Student: The target is the metallopeptidase ImmA from Clostridia: MRKVIINEVNRLIKTYHTRNPFEIAEMMNIEIVYHNLGNLKGYYFYQSRFRFIVINENISEEMQTVICAHELGHDRFHQHLAKNDPIKEFTLFDVTSKPEREANLFTAELLIPDESIMCLVHGECTYSYIAAQLNVPIEIVDFKSQILKYKGYEINSLNISKGNFLKH

The starting nanobody, numbered sequentially, is: QVQLQESGGGLVQPGGSLRLSCAASGFKLSKHAMSWVRQAPGEGREWVSSITQLGYNTYYADSVKGRFTIARDNVKNTLYLLMDSLKSDDTAVYYCARTIRRLGIVYSWGQGTQVTVSS

Predicted starting complex, target first:
Amino acid sequence: MRKVIINEVNRLIKTYHTRNPFEIAEMMNIEIVYHNLGNLKGYYFYQSRFRFIVINENISEEMQTVICAHELGHDRFHQHLAKNDPIKEFTLFDVTSKPEREANLFTAELLIPDESIMCLVHGECTYSYIAAQLNVPIEIVDFKSQILKYKGYEINSLNISKGNFLKH
Amino acid sequence: QVQLQESGGGLVQPGGSLRLSCAASGFKLSKHAMSWVRQAPGEGREWVSSITQLGYNTYYADSVKGRFTIARDNVKNTLYLLMDSLKSDDTAVYYCARTIRRLGIVYSWGQGTQVTVSS
């Protein structure tokens, strides 16, 4: 499945010349809607041959971008799950659901170019540093590192020697 | 408090041109698809044109296609309708609307601006 996700992200970027999920969604004729959703972060909805990405207007713009990419992932791989009921996102980064893991891997591959996080491969930075530099949640950086591992890169762990230093 | 304020209407001769503006306040225009709708005297409201949030897609009623151009300036928070080759049939009050086009949902309407096309 990771190979399929990588290939689809590459296809989208080549077709639409952008990594911006809002631009891709518009060019794919997917309707983006902002609304007050309470605790719900967003949902993907497919009805009568129309596709909708609904985003909570009350979350940060950075998180709105993550949600847009995430729902776009559902559009690409999980449309069949949305045909009777919306795909709702109360908790982002759920790792126990296969469709949610796939949507998060899609999000990470779309939003983060490989070259922008190569410092993890070289042992030159922490996950927290990259998340801050790219203005993305640290969980998305972690999903991107899983993509890099699949591609054959070795990811160096965080330099956390203090915990093992105090082993008693 | 969402507000939409249309302007730029007036009296014009057949074949003339007008540029309508719709200033939005209380929300970011870039977050919503927008539409122009018109209402002629004694008639129901007729959809004229729509534009997506980032402007990648525009849509027109057959009656105005090729003559009208919808545009948006998300920095100025303003929607436009450029009307060329105006005909008497274009006489109406023109409203801008914040919409979900494919569901036919209208969140808010402006007050309207009168366009009158007569010789």

All structures and binding effects here are predicted rather than measured.

Binder Arg101, in CDR3, has no steady target contact. Is arginine 101 to leucine an upgrade?

Tutor: Yes, a large predicted upgrade, and it becomes the current lead. Leu101 rests against target Glu31, and the backbones of binder residues 101 and 102 hydrogen-bond to that glutamate. At target Asn29, binder Asn57 gains a bond while Tyr59 and Arg102 lose theirs. Leucine may let the loop settle along the target's strand.

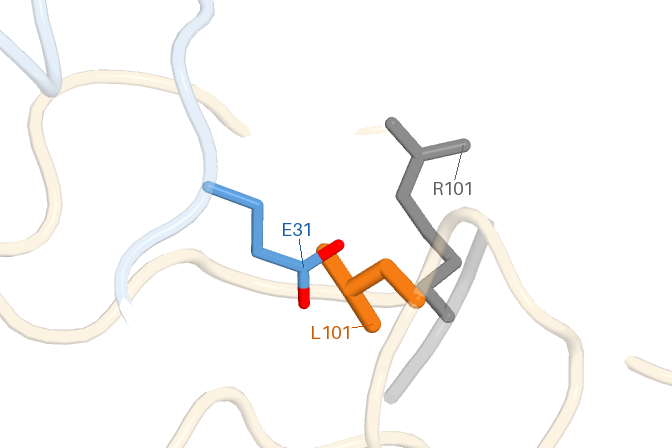
Arginine 101 to leucine beside target Glu31, with the old side chain gray, the new one orange and target residues blue. In every panel, a dashed line is a polar contact in that particular model; the text follows the consensus of the predictions, so the two can differ.

Student: Binder Leu103 lies against target Phe52. Choose one label for leucine 103 to lysine: beneficial, detrimental, or neutral.

Tutor: Detrimental, as modelled. Lysine still meets Phe52 and adds a hydrogen bond to target Gln47, but that probably cannot repay bringing a charge onto a greasy surface.

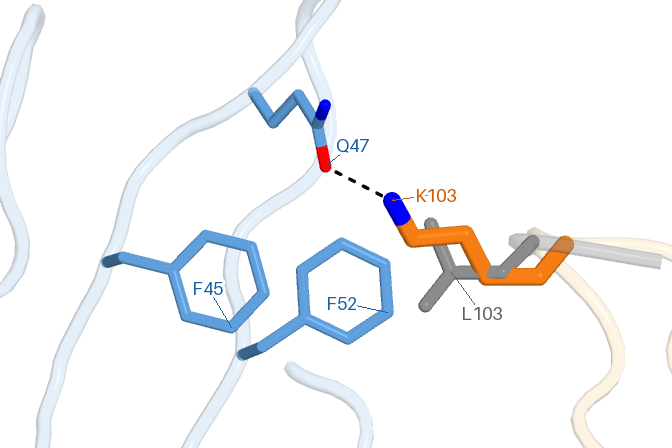
Leucine 103 to lysine, with target Phe45, Gln47 and Phe52.

Student: In CDR2, Leu54 nestles against the target helix at Phe22, Glu23 and Glu26, its backbone bonding to Glu26. Give me a call on leucine 54 to phenylalanine: keep, cut, or indifferent?

Tutor: Cut; predicted binding worsens. Those contacts persist, but binder Gln53 and Asn57 lose hydrogen bonds to the target, suggesting that the bulkier ring displaces the loop.

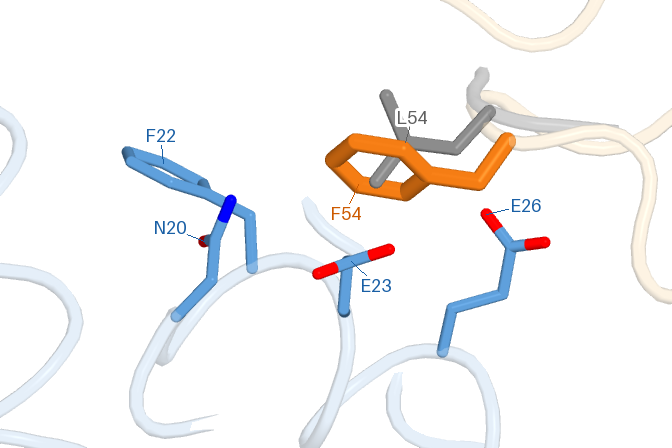
Leucine 54 to phenylalanine, with target Phe22, Glu23 and Glu26.

Student: In CDR1, Lys31 leans on target Tyr34 and hydrogen-bonds to Gln64. Would lysine 31 to arginine tighten or loosen the grip?

Tutor: Neither, by the prediction, so lysine stays. Arginine makes the same contacts, and either long, positive side chain seems adequate.

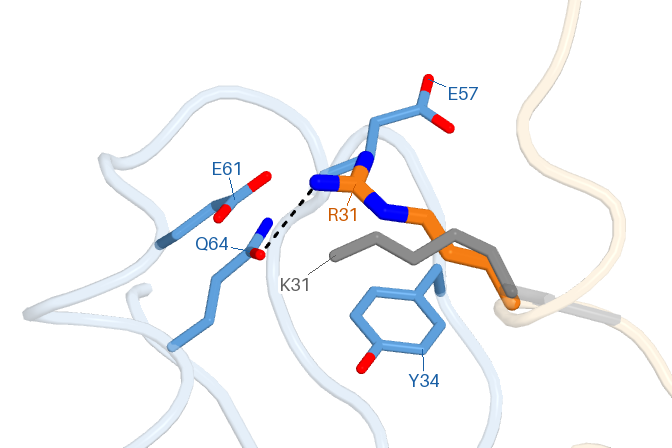
Lysine 31 to arginine, with target Tyr34, Glu57, Glu61 and Gln64.

Student: Binder Leu54 sits on that helix, while Thr99 grazes target Glu31. Is leucine 54 to histidine plus threonine 99 to tyrosine an upgrade?

Tutor: No, a large predicted downgrade. No reliable pose emerges, so contacts cannot explain it. Either new ring might crowd the interface.

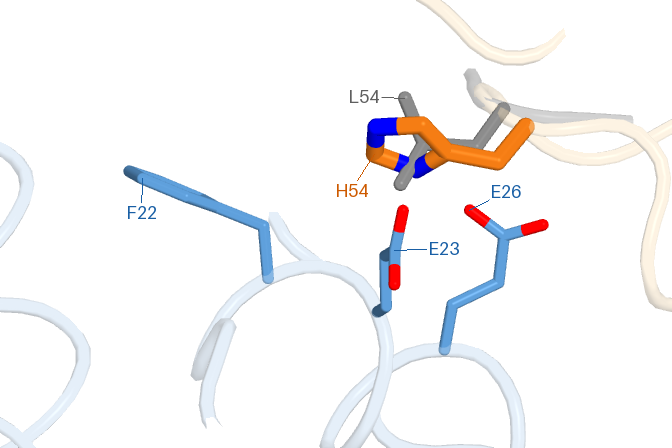
Leucine 54 to histidine, with target Phe22, Glu23 and Glu26.

Student: Binder Leu101 and Arg102 both touch target Glu31 and bond to it through their backbones; Arg102 also covers target Phe50 and Phe52. Which label fits leucine 101 to glutamate with arginine 102 to glycine?

Tutor: Detrimental, in the prediction. The backbone bonds survive, but both positions lose their packing. Glutamate may also repel Glu31, though this variant cannot separate the replacements.

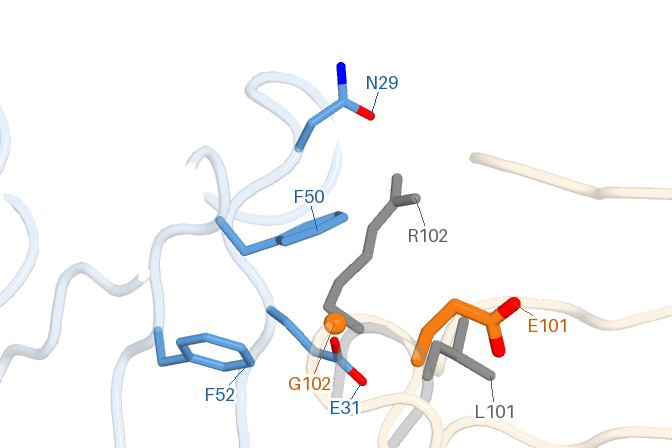
Leucine 101 to glutamate and arginine 102 to glycine, with target Glu31, Phe50 and Phe52.

Student: Binder Gln53 hydrogen-bonds to the backbone of target Ile32, and its own backbone bonds to Glu26. Your call on glutamine 53 to asparagine?

Tutor: Keep; computed binding improves, and Asn53 joins Leu101 in the current lead. The contacts are unchanged and don't explain the gain. Perhaps a shorter amide gives up less freedom in making the same bond.

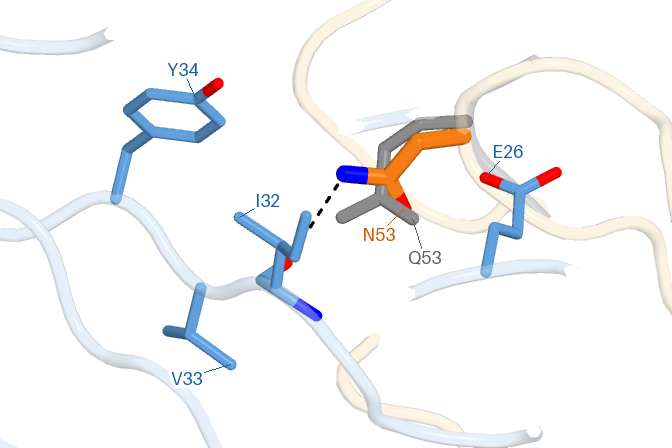
Glutamine 53 to asparagine, with target Glu26 and Ile32.

Student: Binder Ala33 only brushes target Glu31. Would alanine 33 to arginine tighten or loosen the grip?

Tutor: It is expected to loosen it greatly. Arg33 forms a salt bridge with Glu31, but binder Arg102 loses its backbone bond there, and Leu101 takes its place on target Phe50 and Phe52. The long side chain apparently pushes CDR3 into a poorer arrangement.

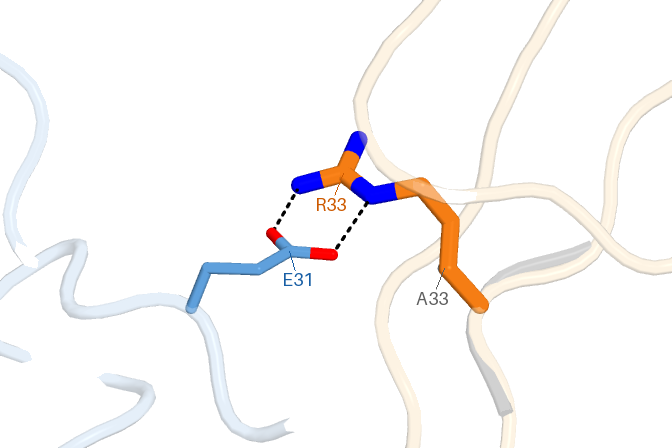
Alanine 33 to arginine, with target Glu31.

Student: Binder Tyr56 lies across target Glu23, Glu26 and Met27 and hydrogen-bonds to Glu23, while Leu103 meets target Phe52. Is tyrosine 56 to phenylalanine with leucine 103 to isoleucine an upgrade?

Tutor: No, a modelled downgrade. The ring still packs, but the Glu23 bond goes with the hydroxyl, and Ile103 scarcely reaches Phe52. Either loss could outweigh the contact that binder Arg102 gains with target Glu31.

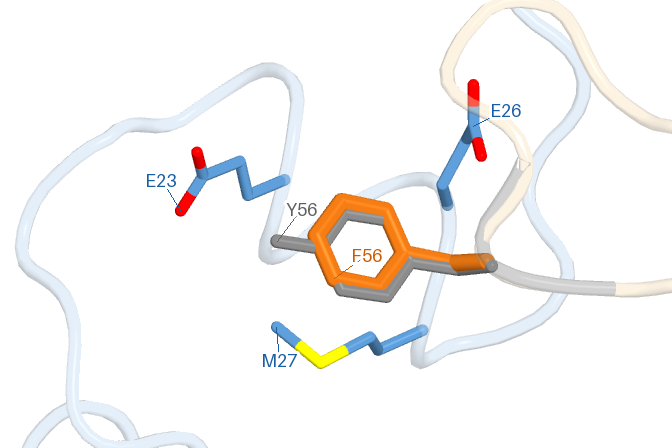
Tyrosine 56 to phenylalanine, with target Glu23, Glu26 and Met27.

Student: Binder Arg102 covers target Phe50 and Phe52, with a backbone bond to Glu31. Choose a label for arginine 102 to glycine alone.

Tutor: Neutral, as predicted, so the current lead retains arginine. Glycine loses the packing but keeps the bond, suggesting that the side chain is dispensable. That points to Glu101 as the likelier problem in the earlier pair.

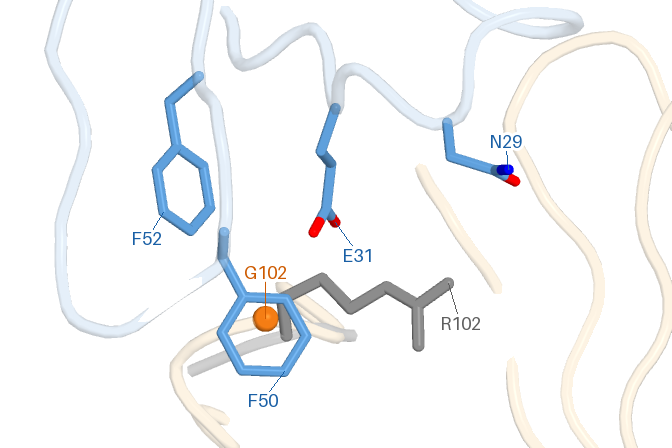
Arginine 102 to glycine, with target Glu31, Phe50 and Phe52.

Student: Binder Asn53 bonds to target Glu26 and the backbone of Ile32. Asparagine 53 to valine: keep, cut, or indifferent?

Tutor: Cut; predicted binding worsens sharply. The backbone bond to Glu26 remains, but valine has no polar side chain to offer Ile32, and binder Thr52 stops packing against Glu26. The amide shared by glutamine and asparagine appears important.

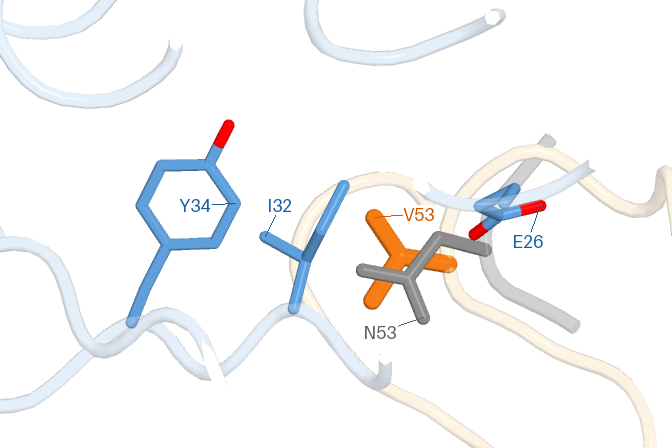
Asparagine 53 to valine, with target Glu26, Ile32 and Tyr34.

Student: Binder Asn57 bonds to target Asn29 and the backbone of Glu26, while Thr99 skims target Glu31. Would asparagine 57 to histidine with threonine 99 to valine tighten or loosen the grip?

Tutor: Tighten it, by the prediction, and both enter the current lead. His57 keeps those bonds, adds one to the backbone of target Met27, and fits against Glu26, Met27 and Asn29. Val99 still only skims Glu31. The contacts suggest that histidine helps, but neither replacement is tested alone.

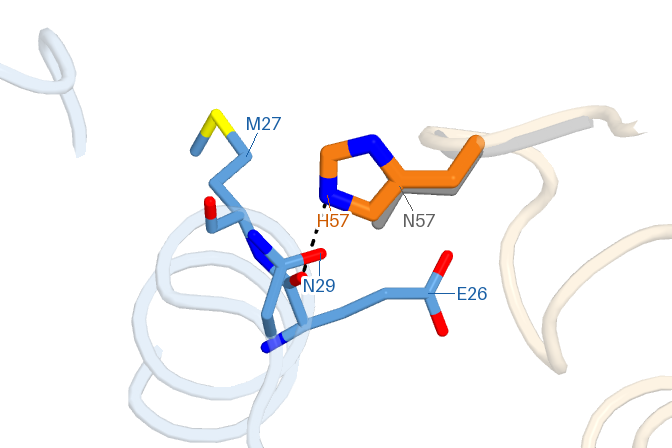
Asparagine 57 to histidine, with target Glu26, Met27 and Asn29.

Student: Binder His32 makes no lasting target contact. Is histidine 32 to tyrosine an upgrade?

Tutor: No, more of a predicted sidegrade, so histidine stays. Tyrosine just reaches target Tyr34 and Glu57, probably too lightly to matter.

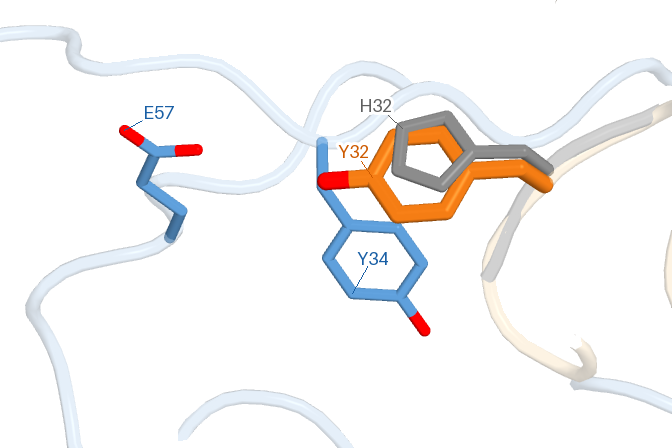
Histidine 32 to tyrosine, with target Tyr34 and Glu57.

Student: Binder Tyr56 spans target Glu23, Glu26 and Met27, and Leu101's backbone bonds to target Glu31. Which label fits tyrosine 56 to asparagine with leucine 101 to arginine?

Tutor: Strongly detrimental, as computed, with no dependable pose to interpret. It reverses the earlier favorable replacement at 101, and removing the ring may add to the cost.

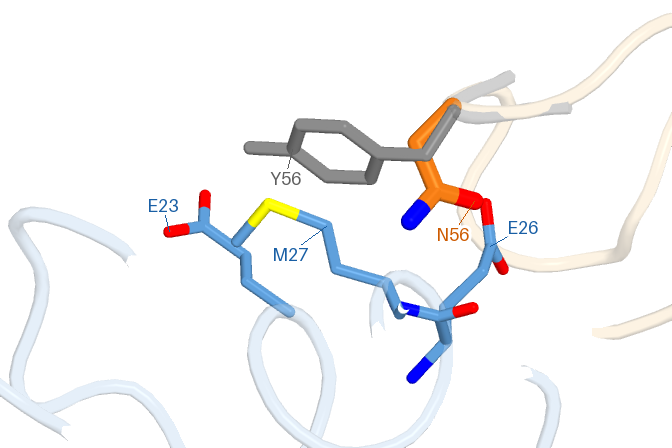
Tyrosine 56 to asparagine, laid onto the earlier design's pose, with target Glu23, Glu26 and Met27.

Student: Binder Gly55 bonds through its backbone to target Glu26. Your call on glycine 55 to glutamate?

Tutor: Cut; modelled binding worsens. The bond persists, but binder His57 no longer packs against target Met27. The new charge may repel Glu26, or the turn may need glycine's flexibility.

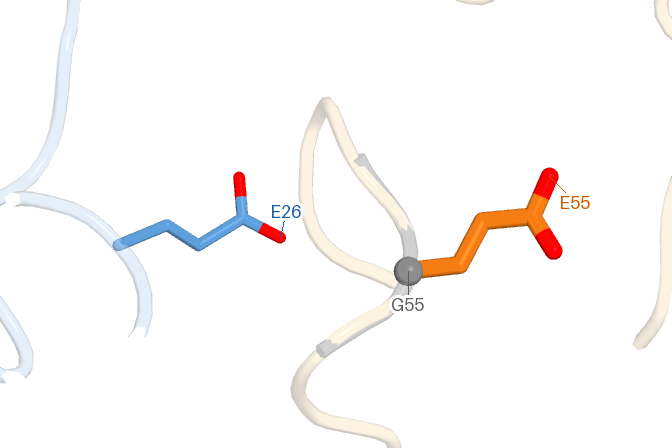
Glycine 55 to glutamate, with target Glu26.

Student: Which variant ranks highest overall?

Tutor: The one carrying Asn53, His57, Val99 and Leu101, which has a confidently modelled interface and is predicted to bind far better than the start: QVQLQESGGGLVQPGGSLRLSCAASGFKLSKHAMSWVRQAPGEGREWVSSITNLGYHTYYADSVKGRFTIARDNVKNTLYLLMDSLKSDDTAVYYCARVILRLGIVYSWGQGTQVTVSS

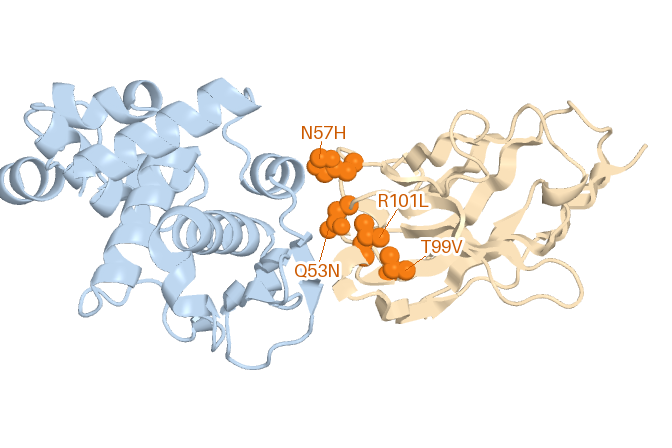
The final complex, with the target pale blue, the binder pale orange and side chains that differ from the start as orange spheres.

Student: What does this target want from a binder?

Tutor: The predictions favor a CDR2 fitted closely around target Glu26. Thr52 and the loop's backbone bond to it, supported by a short amide at 53, leucine at 54 and glycine at 55. Tyrosine at 56 and histidine at 57, alongside Val99, are favored too, though only paired replacements speak to them.

In CDR3, they favor leucine over arginine at 101, backbone bonds from 101 and 102 to target Glu31, and Leu103 against target Phe52. Binder Ile100 on target Val33 and the salt bridge from binder Lys28 to target Glu61 persist but are untested. Binder positions 31, 32 and 102 tolerate the replacements tried.

They disfavor a ring at 54, valine at 53, lysine at 103, and glutamate at 55 or probably 101, near the target's own glutamates. They also disfavor arginine at 33, whose new salt bridge comes at the expense of existing CDR3 contacts.